Interviewer: The target is the bacterial DNA repair protein RadC, possibly just one domain: MSDNTTIEPSPSLAEVKLSYKSKKPTGSFPQVTSPDEAEQVLRQVWNNDHIQLREEFVVLLLNNNKHCIGWSKISSGGTTATIVDPSAIFQVALLANATSIVVAHNHPSGNLDPSKADKTLTQRIKKSGDMLGITLEDHIILTADGYVSFRAKGLL

The starting nanobody, numbered sequentially along its chain: EVQLLESGGGLVQPGGSLRLSCAASGRTFSLSAMGWFRQAPGKGREFVATIRWSFGRTYYGDSVKGRFTISRDNSKNTAYLQMNSLRAEDTAVYYCAAQERYGGSLRLEEYMAYWGQGTQVTVSS

Folding the sequences together gives this model.
Amino acid sequence: MSDNTTIEPSPSLAEVKLSYKSKKPTGSFPQVTSPDEAEQVLRQVWNNDHIQLREEFVVLLLNNNKHCIGWSKISSGGTTATIVDPSAIFQVALLANATSIVVAHNHPSGNLDPSKADKTLTQRIKKSGDMLGITLEDHIILTADGYVSFRAKGLL
Amino acid sequence: EVQLLESGGGLVQPGGSLRLSCAASGRTFSLSAMGWFRQAPGKGREFVATIRWSFGRTYYGDSVKGRFTISRDNSKNTAYLQMNSLRAEDTAVYYCAAQERYGGSLRLEEYMAYWGQGTQVTVSS
């Protein structure tokens, strides 16, 4: 049997590189320091045709100065609170070098009351973020005509 | 606590205009939104308009869209409702209302924490 196999260290090995590039200066990005500011940014990035159609889950990515440097839609359709994995949230947060996040989901029905599943998911995200040094600033429930802030209601 | 002082109501002919004011006093830093609801005799309260305090995002009832404009002046803690092209059906007591920083629906009265005493608007020829 042949036993003399040599593995070349490069270029056959995958190299993972990280990059983030913005077309605008960081200071021009919106600041998110309150629930009302979070709602404003969320409504700019949310597909308005989906707010009353299906549940979606979004993360806003914040730097140390609370500027929103990015956002990502994490899930679409179904019961978003039960199928959202914190690892999907923190993948984008770590890659963007965010120091804090705001998470949000919509209730197509217009019901603003947080479910038990929403509360449980929020605590899981908070604990995961604390371990990674990424603060969960708020969880926003968005409807067509309003919002609720977990932070402002004392749920976070 | 927040107190709301309304003004600007009165009698006007159809097609005319009125401007309502609602001045907030007290712990106004706790407010997220202000607006108006109205109640005609024998009817429930109807949503008219609200404005988000921080950014000025506005919401209007279907019956007043295009005719009424809500605005605010944060330096005076005052919201304004400009009512144009008034009709007989606009006759009602107009109540200023305000919402706490919790958020909530901007169209539903159960999410309003503070209420004014009301001002009569009468549209009649």

Designer: All structures and binding effects here are model predictions, not experimental findings.

Interviewer: The first mutant edits each of the binder's CDRs, with S32G+R57T+R107K. The starting design has no reliable pose, so the old contacts are unknown. Is it worth pursuing for binding?

Designer: No, predicted binding is worse. It has no reliable pose either, so contacts can't explain why.

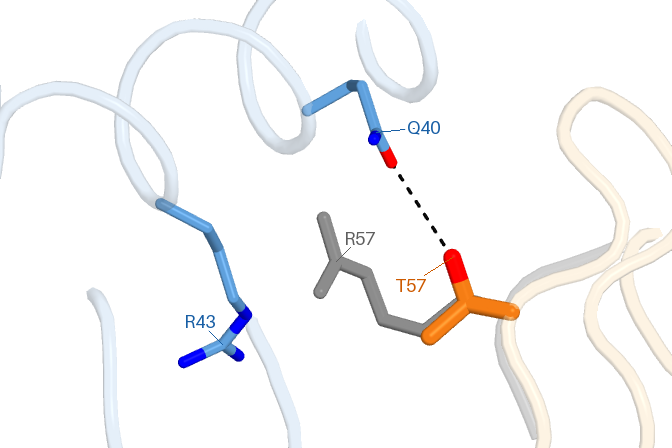
R57T near target Q40 and R43, with the old side chain gray, the new one orange and target residues blue. Dashes in these pictures mark polar contacts in a single prediction; the description keeps to bonds found in a majority of the models.

Interviewer: Can you tell me whether S32K+Y59N+R101W, also on the starting design, improves or worsens binding?

Designer: Worsens it, in the model. There is still no dependable interface to interpret.

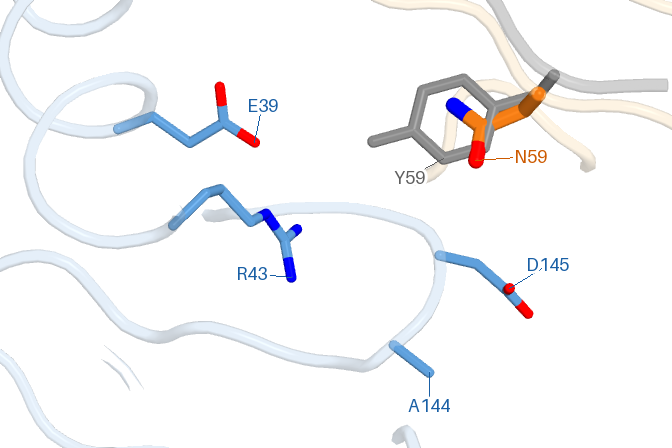
Y59N near target E39, R43, A144 and D145.

Interviewer: E100D+Y102A+R107K lies entirely in CDR3, again with no old contacts known. Does it help or hurt?

Designer: It's predicted to help, and becomes the working design. A102 forms a backbone hydrogen bond with target S149 and rests against A152. K107 makes a salt bridge to target D145, while D100 has no lasting contact. The smaller alanine may let CDR3 reach the target's strand, though no edit is isolated.

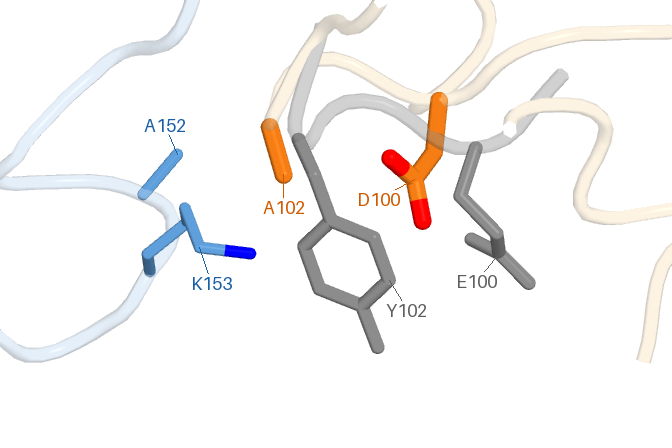
Y102A and E100D with target A152 and K153.

Interviewer: In CDR2, S54 hydrogen-bonds to target D36, and Y59 grazes R43 and A144. CDR3's Y111 leans on target L112. Is S54R+Y59W+Y111D something I'd regret ordering?

Designer: No, predicted binding improves, so all three carry forward. R54 forms salt bridges with target D36 and E37, W59 hydrogen-bonds to D145, and D111 only brushes L112. A102 also reaches target K153. Arginine plausibly suits that acidic helix, but the credit is shared.

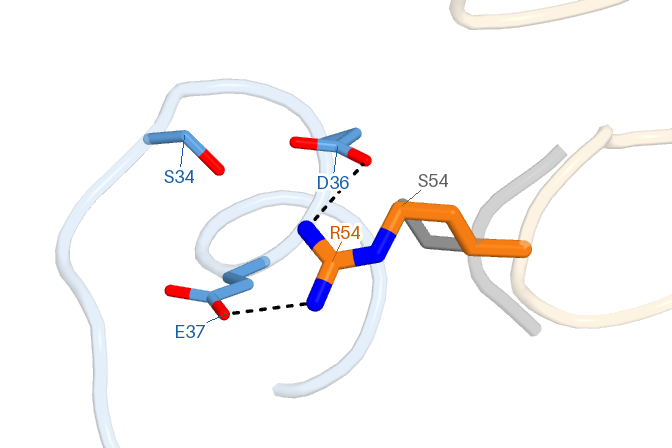
S54R with target S34, D36 and E37.

Interviewer: R52K+R54L+W59Y+R101K changes those new residues at 54 and 59. Also, R52 pairs with target E39 and lies against Y147, while R101 touches P35 and hydrogen-bonds to Y147 through backbone. Worth pursuing?

Designer: No, predicted binding is far worse, with no credible pose. Leucine can't replace R54's salt bridges, which may contribute.

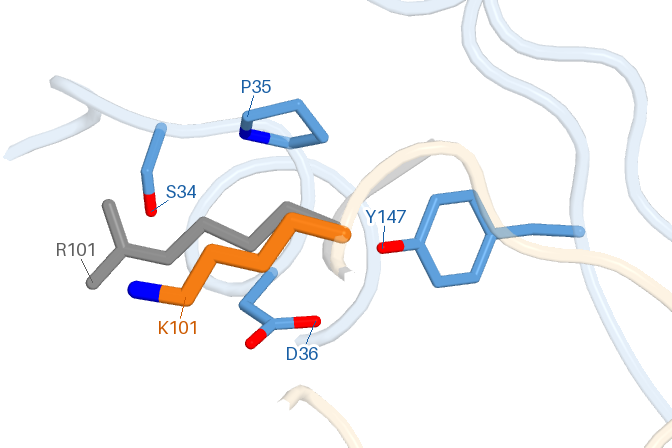
R101K with target S34, P35, D36 and Y147.

Interviewer: R52 holds target E39, A102 contacts S149, A152 and K153, and CDR3's L106 bonds backbone to backbone with D145. Does R52K+A102G+L106R improve or worsen binding?

Designer: The prediction worsens. K52 and R106 both form salt bridges with target D36 and E39, but R106 sits near the like-charged R43. G102 keeps its backbone bond without alanine's packing, and W59 loses its hydrogen bond. Extra salt bridges apparently don't offset those costs.

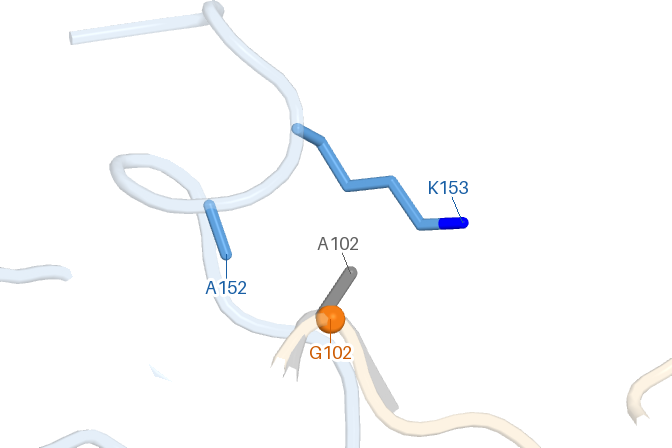
A102G with target A152 and K153.

Interviewer: CDR1's S32 skims target D36 and Y147, and CDR2's F55 covers D36, E37 and Q40. R54 has its salt bridges, and R101 touches P35. Does S32F+R54Y+F55W+R101T help or hurt?

Designer: It hurts badly in the model, leaving no reliable pose. Added bulk and lost positive charge beside an acidic helix are both suspects.

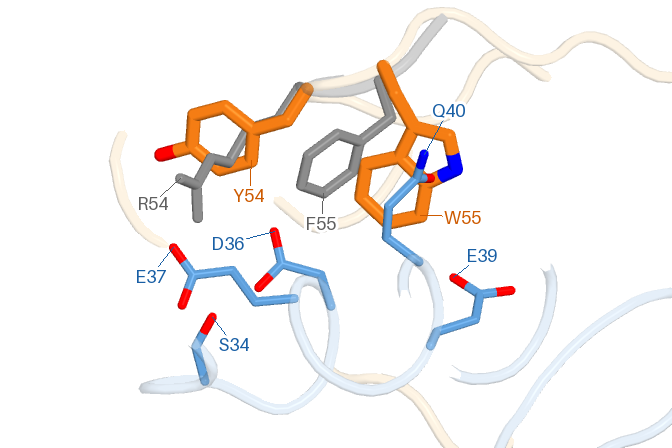
F55W and R54Y overlaid on the working design's pose, with target S34, D36, E37, E39 and Q40.

Interviewer: F55 lies on that helix, R101 contacts target P35 and Y147, and CDR3's G103 hardly reaches Y147. Would I regret ordering F55Y+R101W+G103S?

Designer: Probably, as predicted binding drops. Y55, W101 and S103 hydrogen-bond to target E39, D36 and Y147 respectively. However, A102 loses S149 and A152, and W59 its bond to D145. The new bonds may come at the expense of CDR3's fit along the strand.

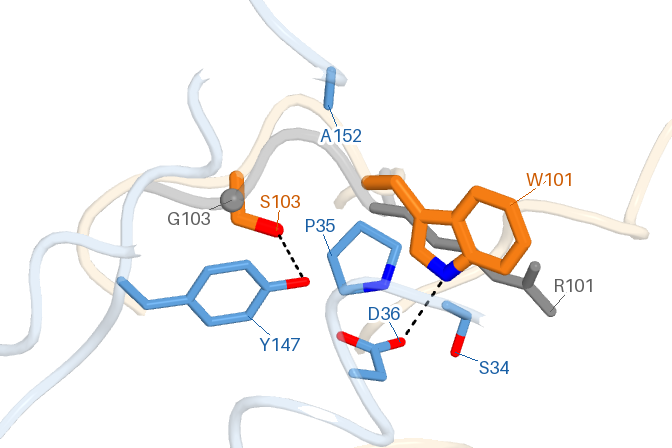
R101W and G103S with target S34, P35, D36, Y147 and A152.

Interviewer: R52 and R54 pair with the target's acids, CDR2's R57 rests against R43 despite their like charges, and G103 grazes Y147. Is R52K+R54L+R57P+G103K worth pursuing?

Designer: No, it's predicted to bind far worse, without a settled pose. Losing R54's salt bridges is again a candidate, and proline could distort CDR2.

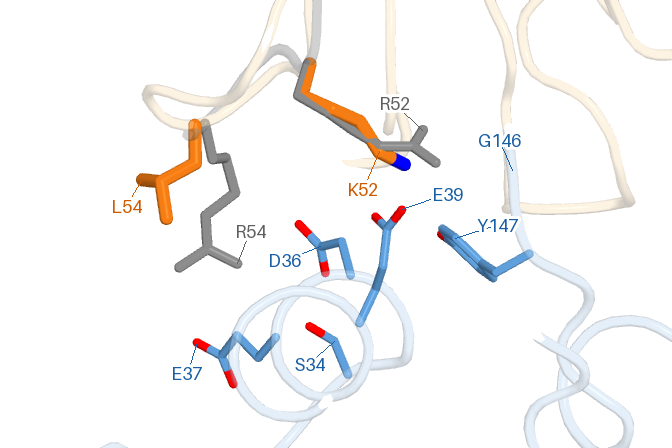
R54L and R52K overlaid on the working design's pose, with target S34, D36, E37, E39, G146 and Y147.

Interviewer: Does F55V alone improve or worsen binding? The phenylalanine spans target D36, E37 and Q40.

Designer: Worsens it, by the prediction. Valine reaches only Q40, and W59 loses contact with target D145. In this background, the smaller side chain seems to cover too little of the helix.

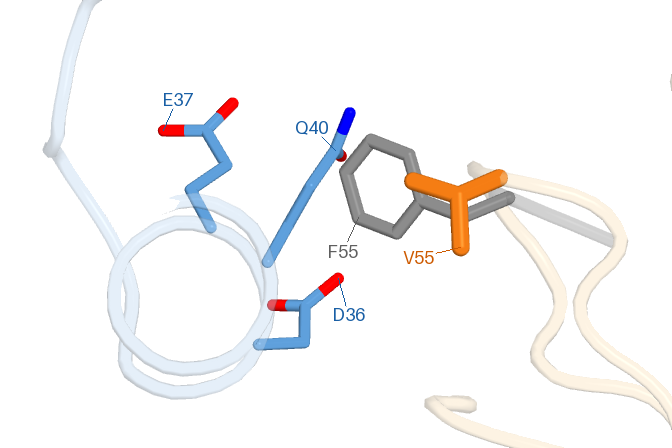
F55V with target D36, E37 and Q40.

Interviewer: D100 only skirts target Y147. Does restoring glutamate with D100E help or hurt?

Designer: It's predicted to hurt. E100 makes no steady contact, W59 loses target D145, and A102 loses K153. The effect may be indirect, through CDR3's shape.

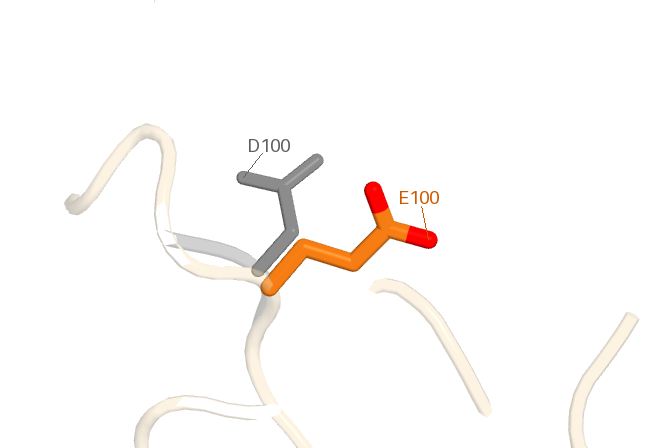
D100E, with no target residue close enough to draw.

Interviewer: Is R101W alone something I'd regret ordering? The arginine touches target P35 and has that backbone bond to Y147.

Designer: No, predicted binding improves, and this becomes the working design. W101 keeps the bond and spreads over target S34, P35 and D36, which probably helps here. W59 loses D145 and A102 loses K153, so neither contact looks essential. Earlier mutants containing R101W were probably held back by their other residues.

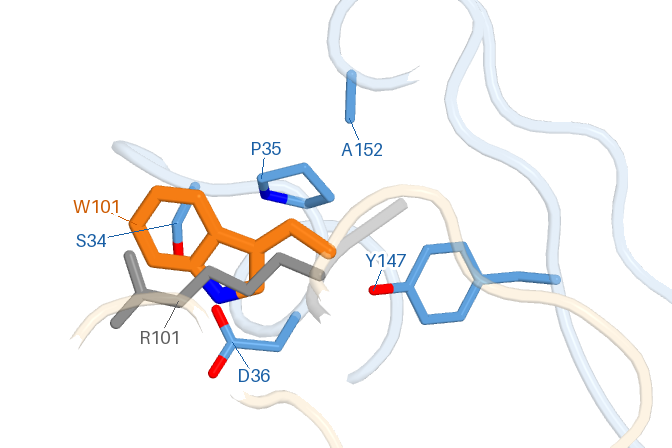
R101W with target S34, P35, D36, Y147 and A152.

Interviewer: CDR2's W53 has no regular contact, W101 covers target S34 through D36, and A102 meets S149 and A152. Is W53V+W101R+A102Y worth pursuing?

Designer: No, predicted binding is much worse and the pose becomes uncertain. Arginine at 101 supported a pose before, so I suspect crowding by Y102 or a structural role for W53.

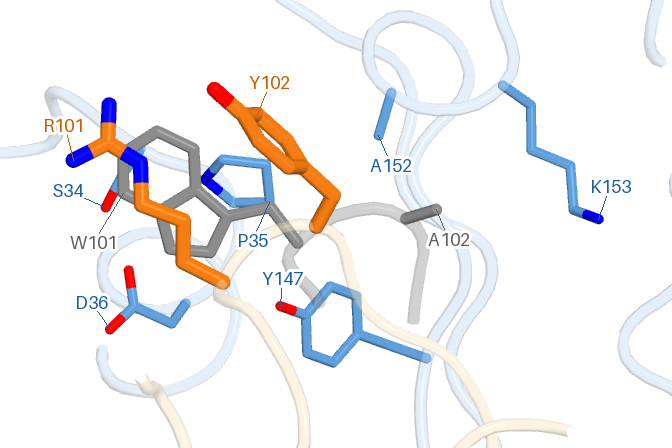
W101R and A102Y with target S34, P35, D36, Y147, A152 and K153.

Interviewer: F55 sits on the acidic helix, A102 against target A152, and CDR3's G104 shares a backbone hydrogen bond with Y147. Does F55E+A102H+G104A improve or worsen binding?

Designer: Worsens it sharply in the model, with no trustworthy pose. Glutamate could repel target D36 and E37, and larger residues at 102 and 104 could disrupt the strand pairing.

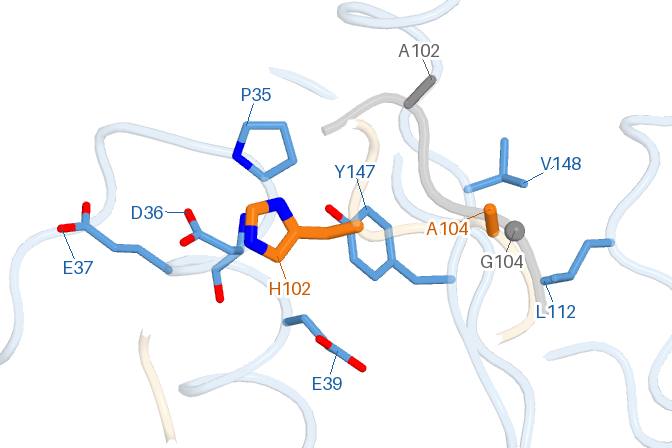
A102H and G104A overlaid on the working design's pose, with target P35, D36, E37, E39, L112, Y147 and V148.

Interviewer: S32 just brushes target Y147. Does S32K help or hurt?

Designer: It's predicted to hurt greatly, leaving no dependable pose. Despite the nearby acids, there may be no room for lysine. Glycine and phenylalanine here also appeared only in losing mutants, though alongside other edits.

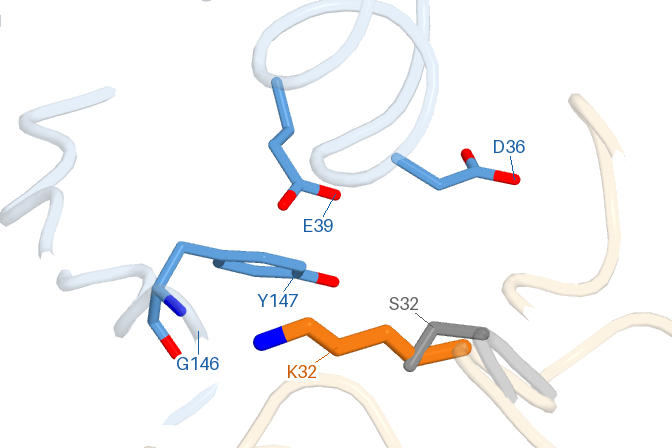
S32K overlaid on the working design's pose, with target D36, E39, G146 and Y147.

Interviewer: CDR1's S30 and CDR3's E109 have no stable contacts. F55 covers target D36, E37 and Q40, and W101 covers S34 through D36. Would I regret ordering S30D+F55V+W101D+E109P?

Designer: No, predicted binding improves, and all four are kept. D30 and P109 make no steady contact, and V55 touches target E37 and Q40. D101 retains P35 and the Y147 backbone bond, despite its like charge near D36. S32 now hydrogen-bonds to Y147, and R54 trades E37 for S34 and a backbone bond to D36. F55V alone fared worse, so context seems to matter, but the contacts don't clearly explain the gain.

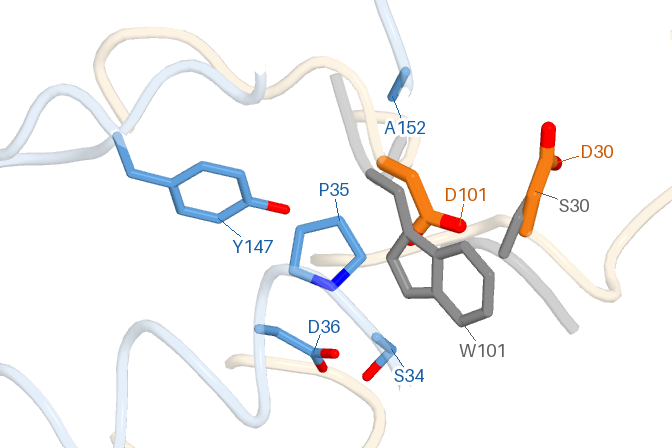
W101D and S30D with target S34, P35, D36, Y147 and A152.

Interviewer: Which design is best overall?

Designer: That last mutant, with a confident modelled interface and far better predicted binding than the start: EVQLLESGGGLVQPGGSLRLSCAASGRTFDLSAMGWFRQAPGKGREFVATIRWRVGRTWYGDSVKGRFTISRDNSKNTAYLQMNSLRAEDTAVYYCAAQDDAGGSLKLPEDMAYWGQGTQVTVSS

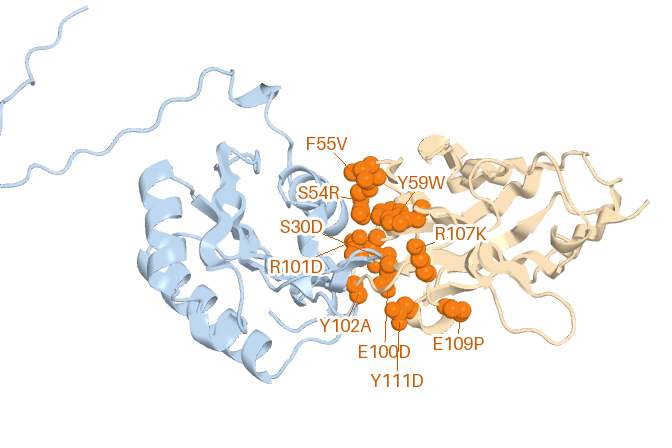
The final complex, with the target pale blue, the binder pale orange and side chains that differ from the start as orange spheres.

Interviewer: What does this target want from a binder?

Designer: The predictions favor a CDR3 that follows the target's strand, with backbone bonds from binder 101 and 104 to Y147, 102 to S149, and 106 to D145. They favor alanine at 102, glycine at 104, aspartate over glutamate at 100, and lysine at 107 facing target D145. Position 101 can be arginine, tryptophan or aspartate, depending on context.

On the target's acidic helix, they favor binder arginines at 52 and 54, facing E39 and D36, a hydrophobic residue at 55, and R57 bonding to Q40. Keep the small serine at 32 beside target Y147. Avoid bulk at 32 and 102, and be wary of replacing R54 or adding polar contacts that cost CDR3 its fit along the strand.